# Side-chain replacements in a minibinder for a PqqD family protein

The target is a PqqD family protein from unclassified Candidatus Rokubacteria.

Target sequence: MILSKSPATAWRVIEGEAVILSLDTKVFRGLNAVGSRVWELIDGRRSVDEIVTEIVGEFEVAPEVATRDVGTFVAELLEKRLVTAAPP

Starting minibinder: MKKKYKGIKSKEVKEEDEEFIEENYDIFGKSYERLLKKYGEFTDEAFAEFFQENADAIARLALKLYRQ

In silico complex, binder last:
């Protein structure tokens, strides 16, 4: 499954931290540095596993911790319809 | 060199946070009124334009809320 940002979002990254507005719900959501990096990597070109690989390469984190944290976060973004998933 | 890992943190900034809205009314108020006149109501297009026009201010305020 390849992840893309929903077209129903507006967002900006400032100093490595993202703020996302859902145009459907009109709710703002802020992300810390790691969450913002995951958001940047959700660009229609990567699966969850590929995003985890990038995070493990950039941050001091064990692969199994990154898998759990990224997986949980992406699941939340999918549930809130901030991200969409499509077959490769 | 790898960066420190502080976990993934994600927080909704809810409309019920009246202090957030009141503190930023000067910045957002003129943009909001102009877009209401332009679109007749605050449509999805109006919200997208509002966010683009005010993105830096919105991001700084959200970061301020997270850093508290």
């Amino acid at each position: 499954m390849i992840l893309s940002k929903s077209p129903a979002t507006a967002w900006r990254v400032i100093e490595g931290e993202a703020v996302i507005l859902s145009l459907d719900t009109k709710v703002f959501r802020g992300l810390n540095a790691v969450g913002s990096r995951v958001w940047e990597l959700i660009d229609g070109r990567r699966s969850v596993d590929e995003i985890v690989t990038e995070i493990v390469g950039e941050f001091e984190v064990a692969p199994e911790v990154a898998t759990r944290d990224v997986g949980t976060f992406v699941a939340e973004l999918l549930e809130k319809r901030l991200v969409t998933a499509a077959p490769p | 060199m790898k960066k420190k890992y502080k976990g993934i943190k994600s927080k909704e900034v809810k409309e019920e946070d009246e202090e957030f809205i009141e503190e930023n009314y000067d910045i957002f108020g003129k943009s909001y009124e102009r877009l209401l006149k332009k679109y007749g109501e605050f449509t999805d297009e109006a919200f997208a334009e509002f966010f683009q026009e005010n993105a830096d201010a919105i991001a700084r305020l959200a970061l301020k809320l997270y850093r508290q």

All structures and binding outcomes here are computational predictions, and none has been measured.

## 1. E15D

Replacing binder Glu15 with aspartate leaves predicted binding about the same. The glutamate sits in a loop and only grazes target Lys26, while the shorter aspartate makes no lasting contact. There seems to be little to lose here, and the starting design remains the current lead.

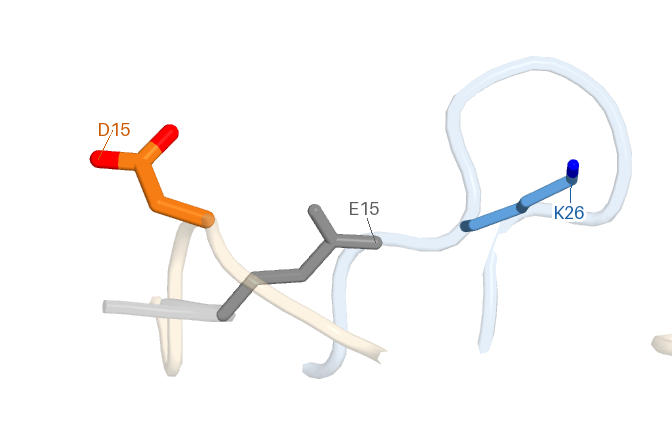
E15D beside target Lys26, with the old side chain in gray, the new one in orange and the target's residue in blue. The close-ups each come from a single predicted structure, whose polar contacts are dashed; the description keeps to bonds found in a majority of the models.

## 2. Y66V

Y66V, in the binder's third helix, has a neutral predicted effect. Tyrosine and valine both rest against target Gly30, so this contact apparently does not require a large aromatic ring. The replacement is not kept.

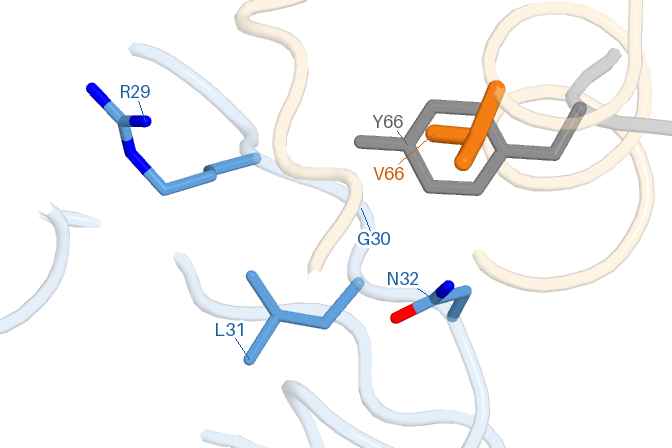
Y66V with target Arg29, Gly30, Leu31 and Asn32.

## 3. E16T and F47M

Together, E16T and F47M are predicted to boost binding. Binder Glu16, in a loop, has no steady partner, whereas Thr16 hydrogen-bonds to the backbone of target Lys26 and touches target Phe28. In the third helix, Met47 keeps the phenylalanine's contacts with target Leu23 and Lys26 and also reaches Leu21, perhaps because it is more flexible.

Elsewhere, binder Val13 meets target Arg29, and binder Tyr66 gains a hydrogen bond to the backbone of target Asn32. Neither replacement is tested alone, so the credit cannot be divided. This variant becomes the current lead.

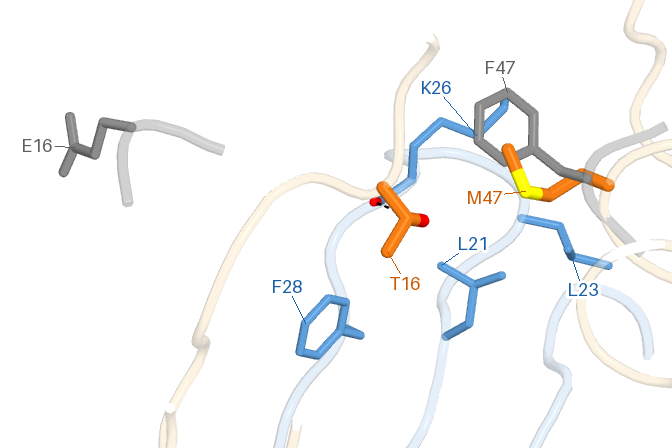
F47M and E16T with target Leu21, Leu23, Lys26 and Phe28.

## 4. Y5W

With Y5W, the modelled interaction is about as strong as in the current lead. Binder Tyr5, in the N-terminal loop, nestles against target Val34, Phe59 and Val61 and hydrogen-bonds to Asp69. Tryptophan touches the same residues and adds target Ile55, but gives up the hydrogen bond. The extra nonpolar contact may offset that loss. Tyr5 stays.

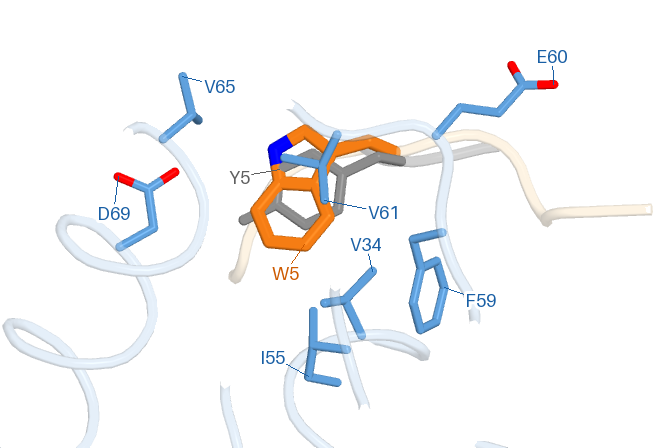
Y5W among target Val34, Ile55, Phe59, Val61 and Asp69.

## 5. K11Y and F20H

Predicted binding is weaker when K11Y is combined with F20H. Position 11 lies in the binder's strand and pairs with target Gly30 through a backbone hydrogen bond, which tyrosine preserves. In the first helix, binder Phe20 touches target Phe28, but the more polar histidine finds no stable contact.

Binder Lys14 also loses a backbone bond to target Phe28, and binder Ser10 trades its contact with target Phe73 for packing against Arg29. Poorer coverage of Phe28 is a plausible cause, although Tyr11 could also disturb the strand. Neither replacement is kept.

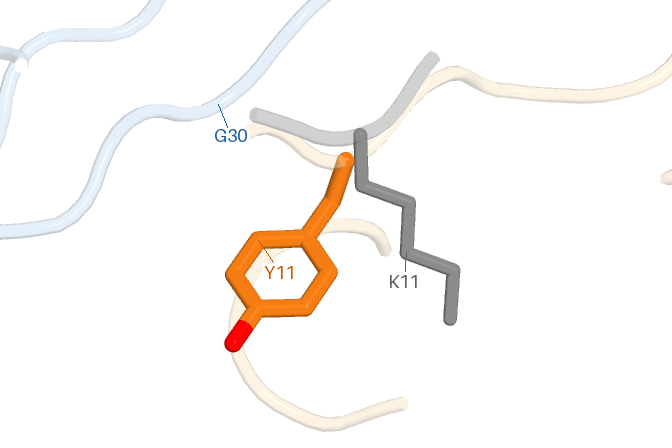
K11Y next to target Gly30.

## 6. Y66E

Y66E makes little difference to predicted binding. In the current lead, binder Tyr66 lies against target Gly30 and Leu31 and hydrogen-bonds to the backbone of Asn32. Glutamate keeps none of this. Contacts shift elsewhere too: binder Asp17 takes over from Thr16 in bonding to the backbone of target Lys26, which may compensate. Taken with Y66V, the result suggests that position 66 is tolerant. The current lead is unchanged.

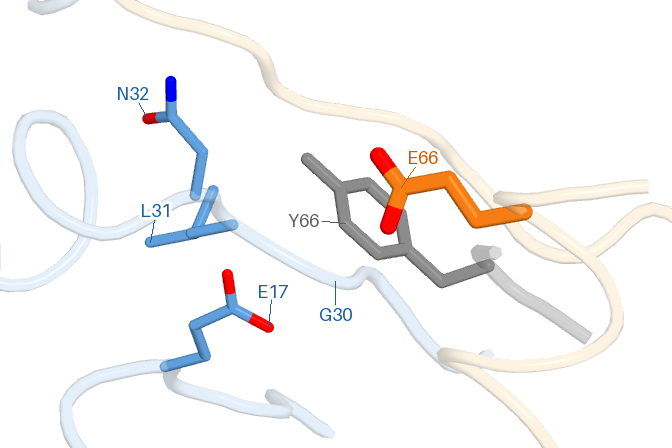
Y66E with target Glu17, Gly30, Leu31 and Asn32.

## 7. D17L

The D17L variant is expected to be a much stronger binder. In the current lead, Asp17 of the binder's first helix has no persistent contact with the target. Leucine settles against target Leu21 and Phe28, and its backbone hydrogen-bonds to that of Lys26.

The gain comes even though binder Lys14 and Thr16 lose their backbone bonds to the target. A similar exchange of backbone bonds accompanies Y66E without benefit, which points to the leucine side chain as the likely cause. It can cover a nonpolar patch where burying a charged aspartate would be costly. D17L joins the current lead.

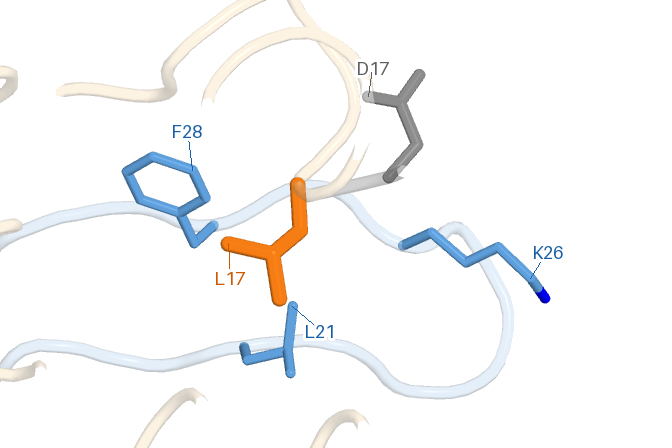
D17L with target Leu21, Lys26 and Phe28.

## 8. K2T

K2T leaves the strength of the modelled interaction essentially unchanged. Binder Lys2, in the N-terminal loop, runs along target residues Gly57 to Glu60 and hydrogen-bonds to the backbone of Val56. The shorter threonine reaches only target Glu58 and Phe59. The lysine's additional contacts appear to be worth little, but threonine offers no advantage and is not adopted.

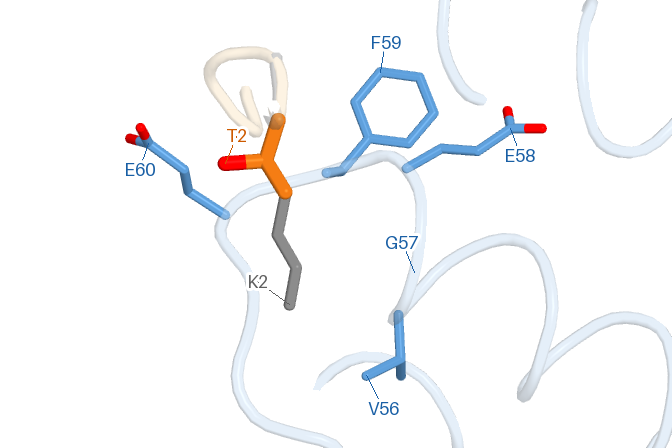
K2T along target residues Val56 to Glu60.

## 9. Y5K and S10E

The predicted effect of pairing Y5K with S10E is negative. Binder Lys5 forms a salt bridge with target Asp69 and still touches Val34 and Val61, but lacks the tyrosine's contact with Phe59. In the binder's strand, Ser10 hydrogen-bonds to target Arg29 and touches Phe73. Glu10 instead forms salt bridges with target Arg29 and Lys80, while sitting close to the like charge of Glu76.

New salt bridges therefore do not guarantee a gain. Lost aromatic packing, charge repulsion or both may outweigh them, and the variant is set aside.

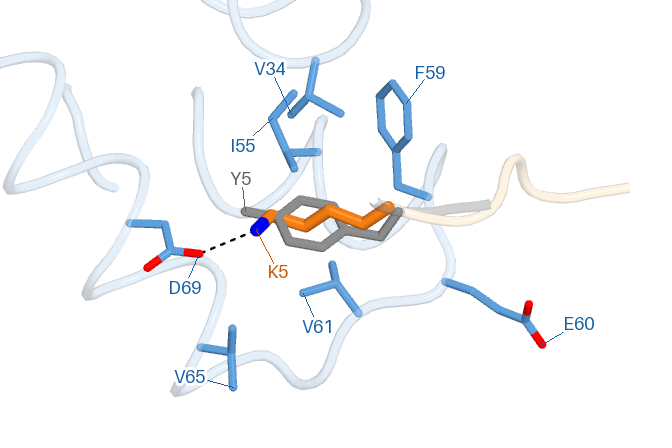
Y5K among target Val34, Phe59, Val61 and Asp69.

## 10. K3M and Y5V

With K3M and Y5V, the modelled interaction gets much weaker. In the current lead, binder Lys3 makes backbone hydrogen bonds with target Glu58 and Glu60, while binder Tyr5 covers target Val34, Phe59 and Val61.

The variant sits differently on the target. Its Met3 lies among target Val34, Asp69, Val70 and Phe73, the site otherwise occupied by binder Ile8, and its Val5 moves to the area of target Arg29, Leu31 and Lys80. Removing the ring while adding a nonpolar side chain nearby may upset the loop's alignment, though neither replacement can be blamed alone. Both are dropped.

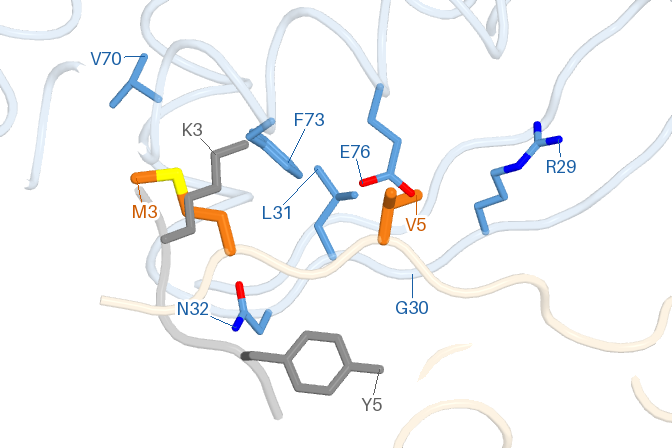
Y5V and K3M, with the old binder laid onto the new pose, near target Arg29, Leu31, Val70, Phe73 and Glu76.

## 11. E12Y

E12Y is predicted to diminish binding sharply. Glu12, in the binder's strand, touches target Val27 and forms a salt bridge with Arg29. Tyrosine can lie against that arginine but cannot balance its charge. Binder Leu17 also loses its backbone bond to target Lys26, and binder Phe51 leaves target Phe28.

Because this is a single replacement, it is good evidence that Glu12 matters, probably both for its charge and for holding nearby segments in place. The current lead keeps it.

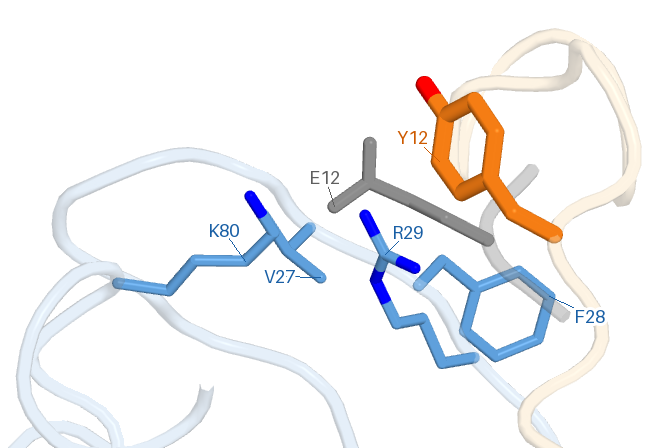
E12Y with target Val27, Phe28, Arg29 and Lys80.

## 12. K2Y

Predicted binding holds steady with K2Y. Tyrosine follows the same stretch of target as the lysine, Gly57 to Glu60, without the hydrogen bond to Val56. Lysine, threonine and tyrosine all fare alike, so this loop position seems to have little side-chain preference. Lys2 remains.

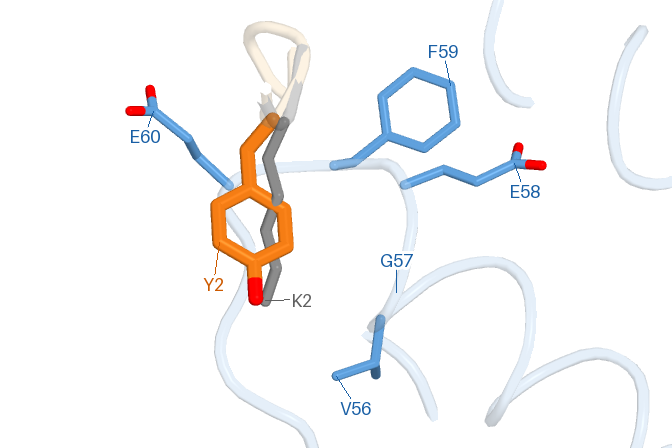
K2Y along target residues Val56 to Glu60.

## 13. L63V

The L63V variant is expected to bind about as well as the current lead. Binder Leu63, in the third helix, leans on target Val19, whereas the smaller valine only brushes target Glu17. The leucine's contact appears dispensable, but nothing is gained and the replacement is not carried forward.

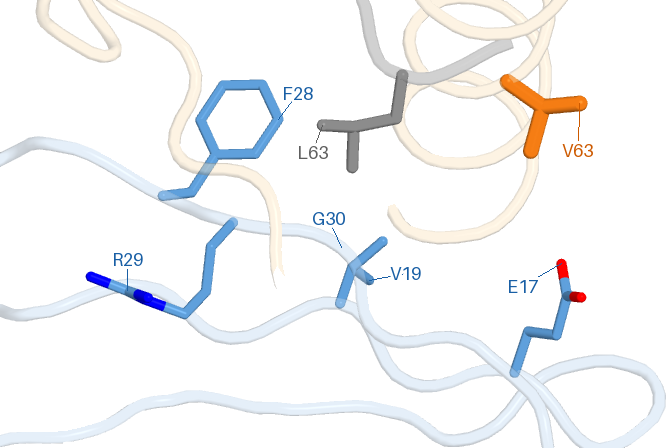
L63V near target Glu17, Val19 and Phe28.

## 14. D44K

Reversing a charge with D44K makes the modelled interaction stronger. Asp44, in the binder's third helix, pairs with target Lys26 in the starting design, but in the current lead it merely skims target Leu23. Lysine lies against target Leu23 and Asp24 and forms a salt bridge with the aspartate.

Its long hydrocarbon stem and positive tip plausibly suit this loop, where a nonpolar residue adjoins an acidic one. Although binder Phe51 loses contact with target Phe28, the variant becomes the current lead.

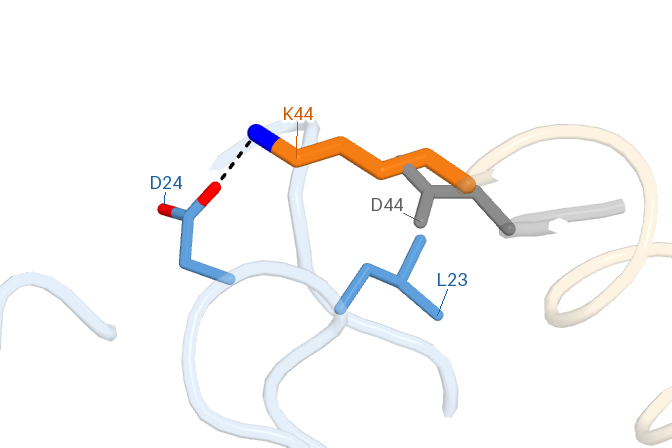
D44K beside target Leu23 and Asp24.

## 15. K11Y and Y66V

Combining K11Y with Y66V gives weaker predicted binding. Binder Tyr11 preserves the backbone bond to target Gly30, while Val66 gives up the contacts of Tyr66 with target Gly30, Leu31 and Asn32. Along the strand, binder Ser10 leaves target Phe73, and binder Glu12 loses the salt bridge it makes with target Lys80 in the current lead.

Y66V alone is neutral in the starting design, and both variants containing K11Y fare worse. Suspicion therefore falls on Tyr11, although it is never tested by itself. The current lead stands.

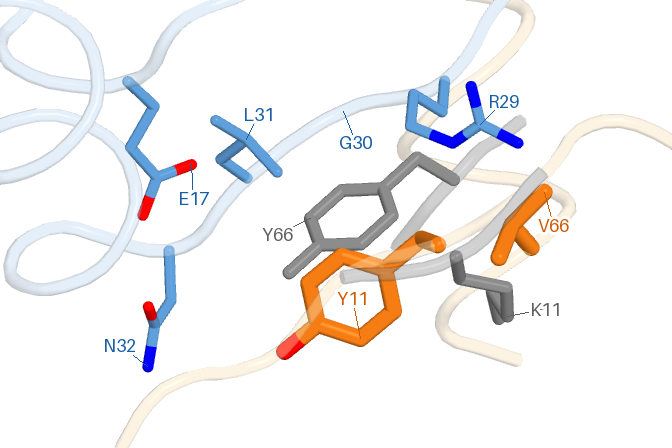
K11Y and Y66V with target Arg29, Gly30, Leu31 and Asn32.

## 16. A59E

A59E has a negative predicted effect. The small Ala59, in the binder's third helix, fits against target Arg12 and Ile14. Glutamate touches target Val19 instead and brings its charge close to target Glu17, forming no salt bridge with Arg12. More distant contacts also lapse, including that between binder Glu12 and target Lys80. Repulsion and added bulk probably shift the helix, and Ala59 is retained.

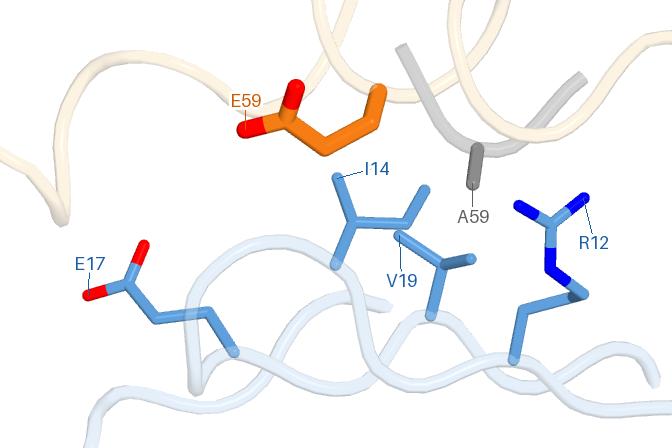
A59E among target Arg12, Ile14, Glu17 and Val19.

## 17. E12I and K44L

The variant carrying E12I and K44L is expected to be a far weaker binder. Nonpolar contacts survive, with binder Ile12 on target Val27 and binder Leu44 on target Leu23. The salt bridges do not: position 12 loses target Arg29 and Lys80, and position 44 loses target Asp24. Binder Ser10 also lets go of target Arg29 and Phe73, and binder Leu17 of target Phe28.

The share of each replacement is unknown, but the result agrees with E12Y and D44K in suggesting that charge matters at these positions. Neither is kept.

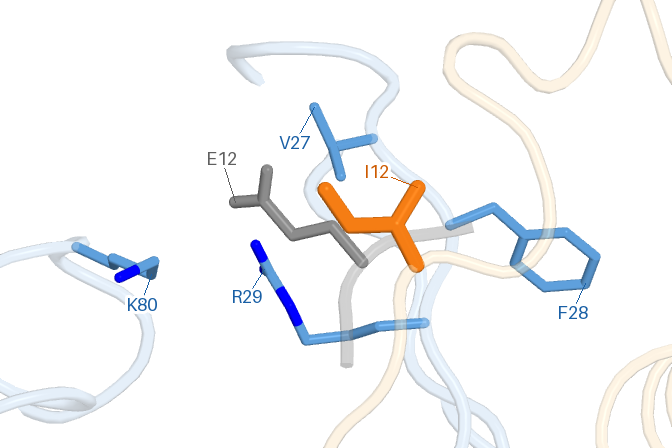
E12I with target Val27, Phe28, Arg29 and Lys80.

## The best design and what the target favors

The best design carries E16T, D17L, D44K and F47M. It is predicted to bind much more strongly than the starting design, and its interface is modelled with confidence.

Final sequence: MKKKYKGIKSKEVKETLEEFIEENYDIFGKSYERLLKKYGEFTKEAMAEFFQENADAIARLALKLYRQ

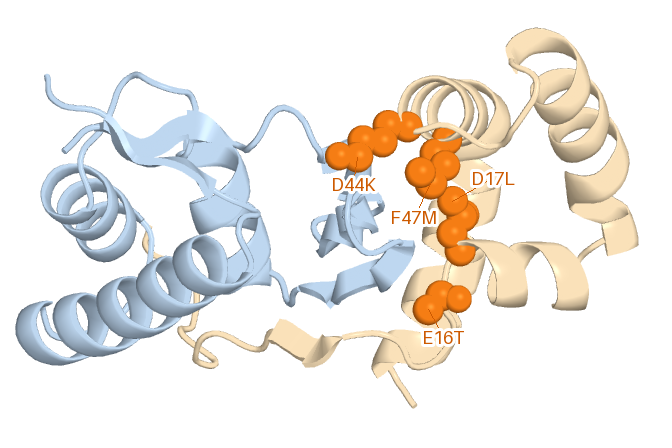
The whole final complex, with the target in pale blue, the binder in pale orange and the side chains that differ from the start as orange spheres.

The predictions favor a binder whose backbone pairs with target Phe28, Gly30 and Asn32, supported by nonpolar side chains on the neighboring surface. The clearest preference is for leucine at binder position 17, covering target Leu21 and Phe28. Binder Thr16 and Met47 help as a pair in the same region. At binder position 5, either tyrosine or tryptophan suits the patch formed by target Val34, Phe59 and Val61. Binder Ile8 and Phe51 also sit in the interface, though no variant tests them.

The predictions also favor charges matched to their surroundings: glutamate at binder position 12 facing target Arg29 and Lys80, and lysine at position 44 facing target Asp24. Binder positions 2, 15, 63 and 66 tolerate the single replacements tried. The models argue against removing the charge of binder Glu12, or replacing binder Ala59 with an acid near target Glu17. With less certainty, because the evidence comes from paired replacements, they also disfavor tyrosine at binder position 11, histidine at position 20 and the loss of the aromatic ring at position 5.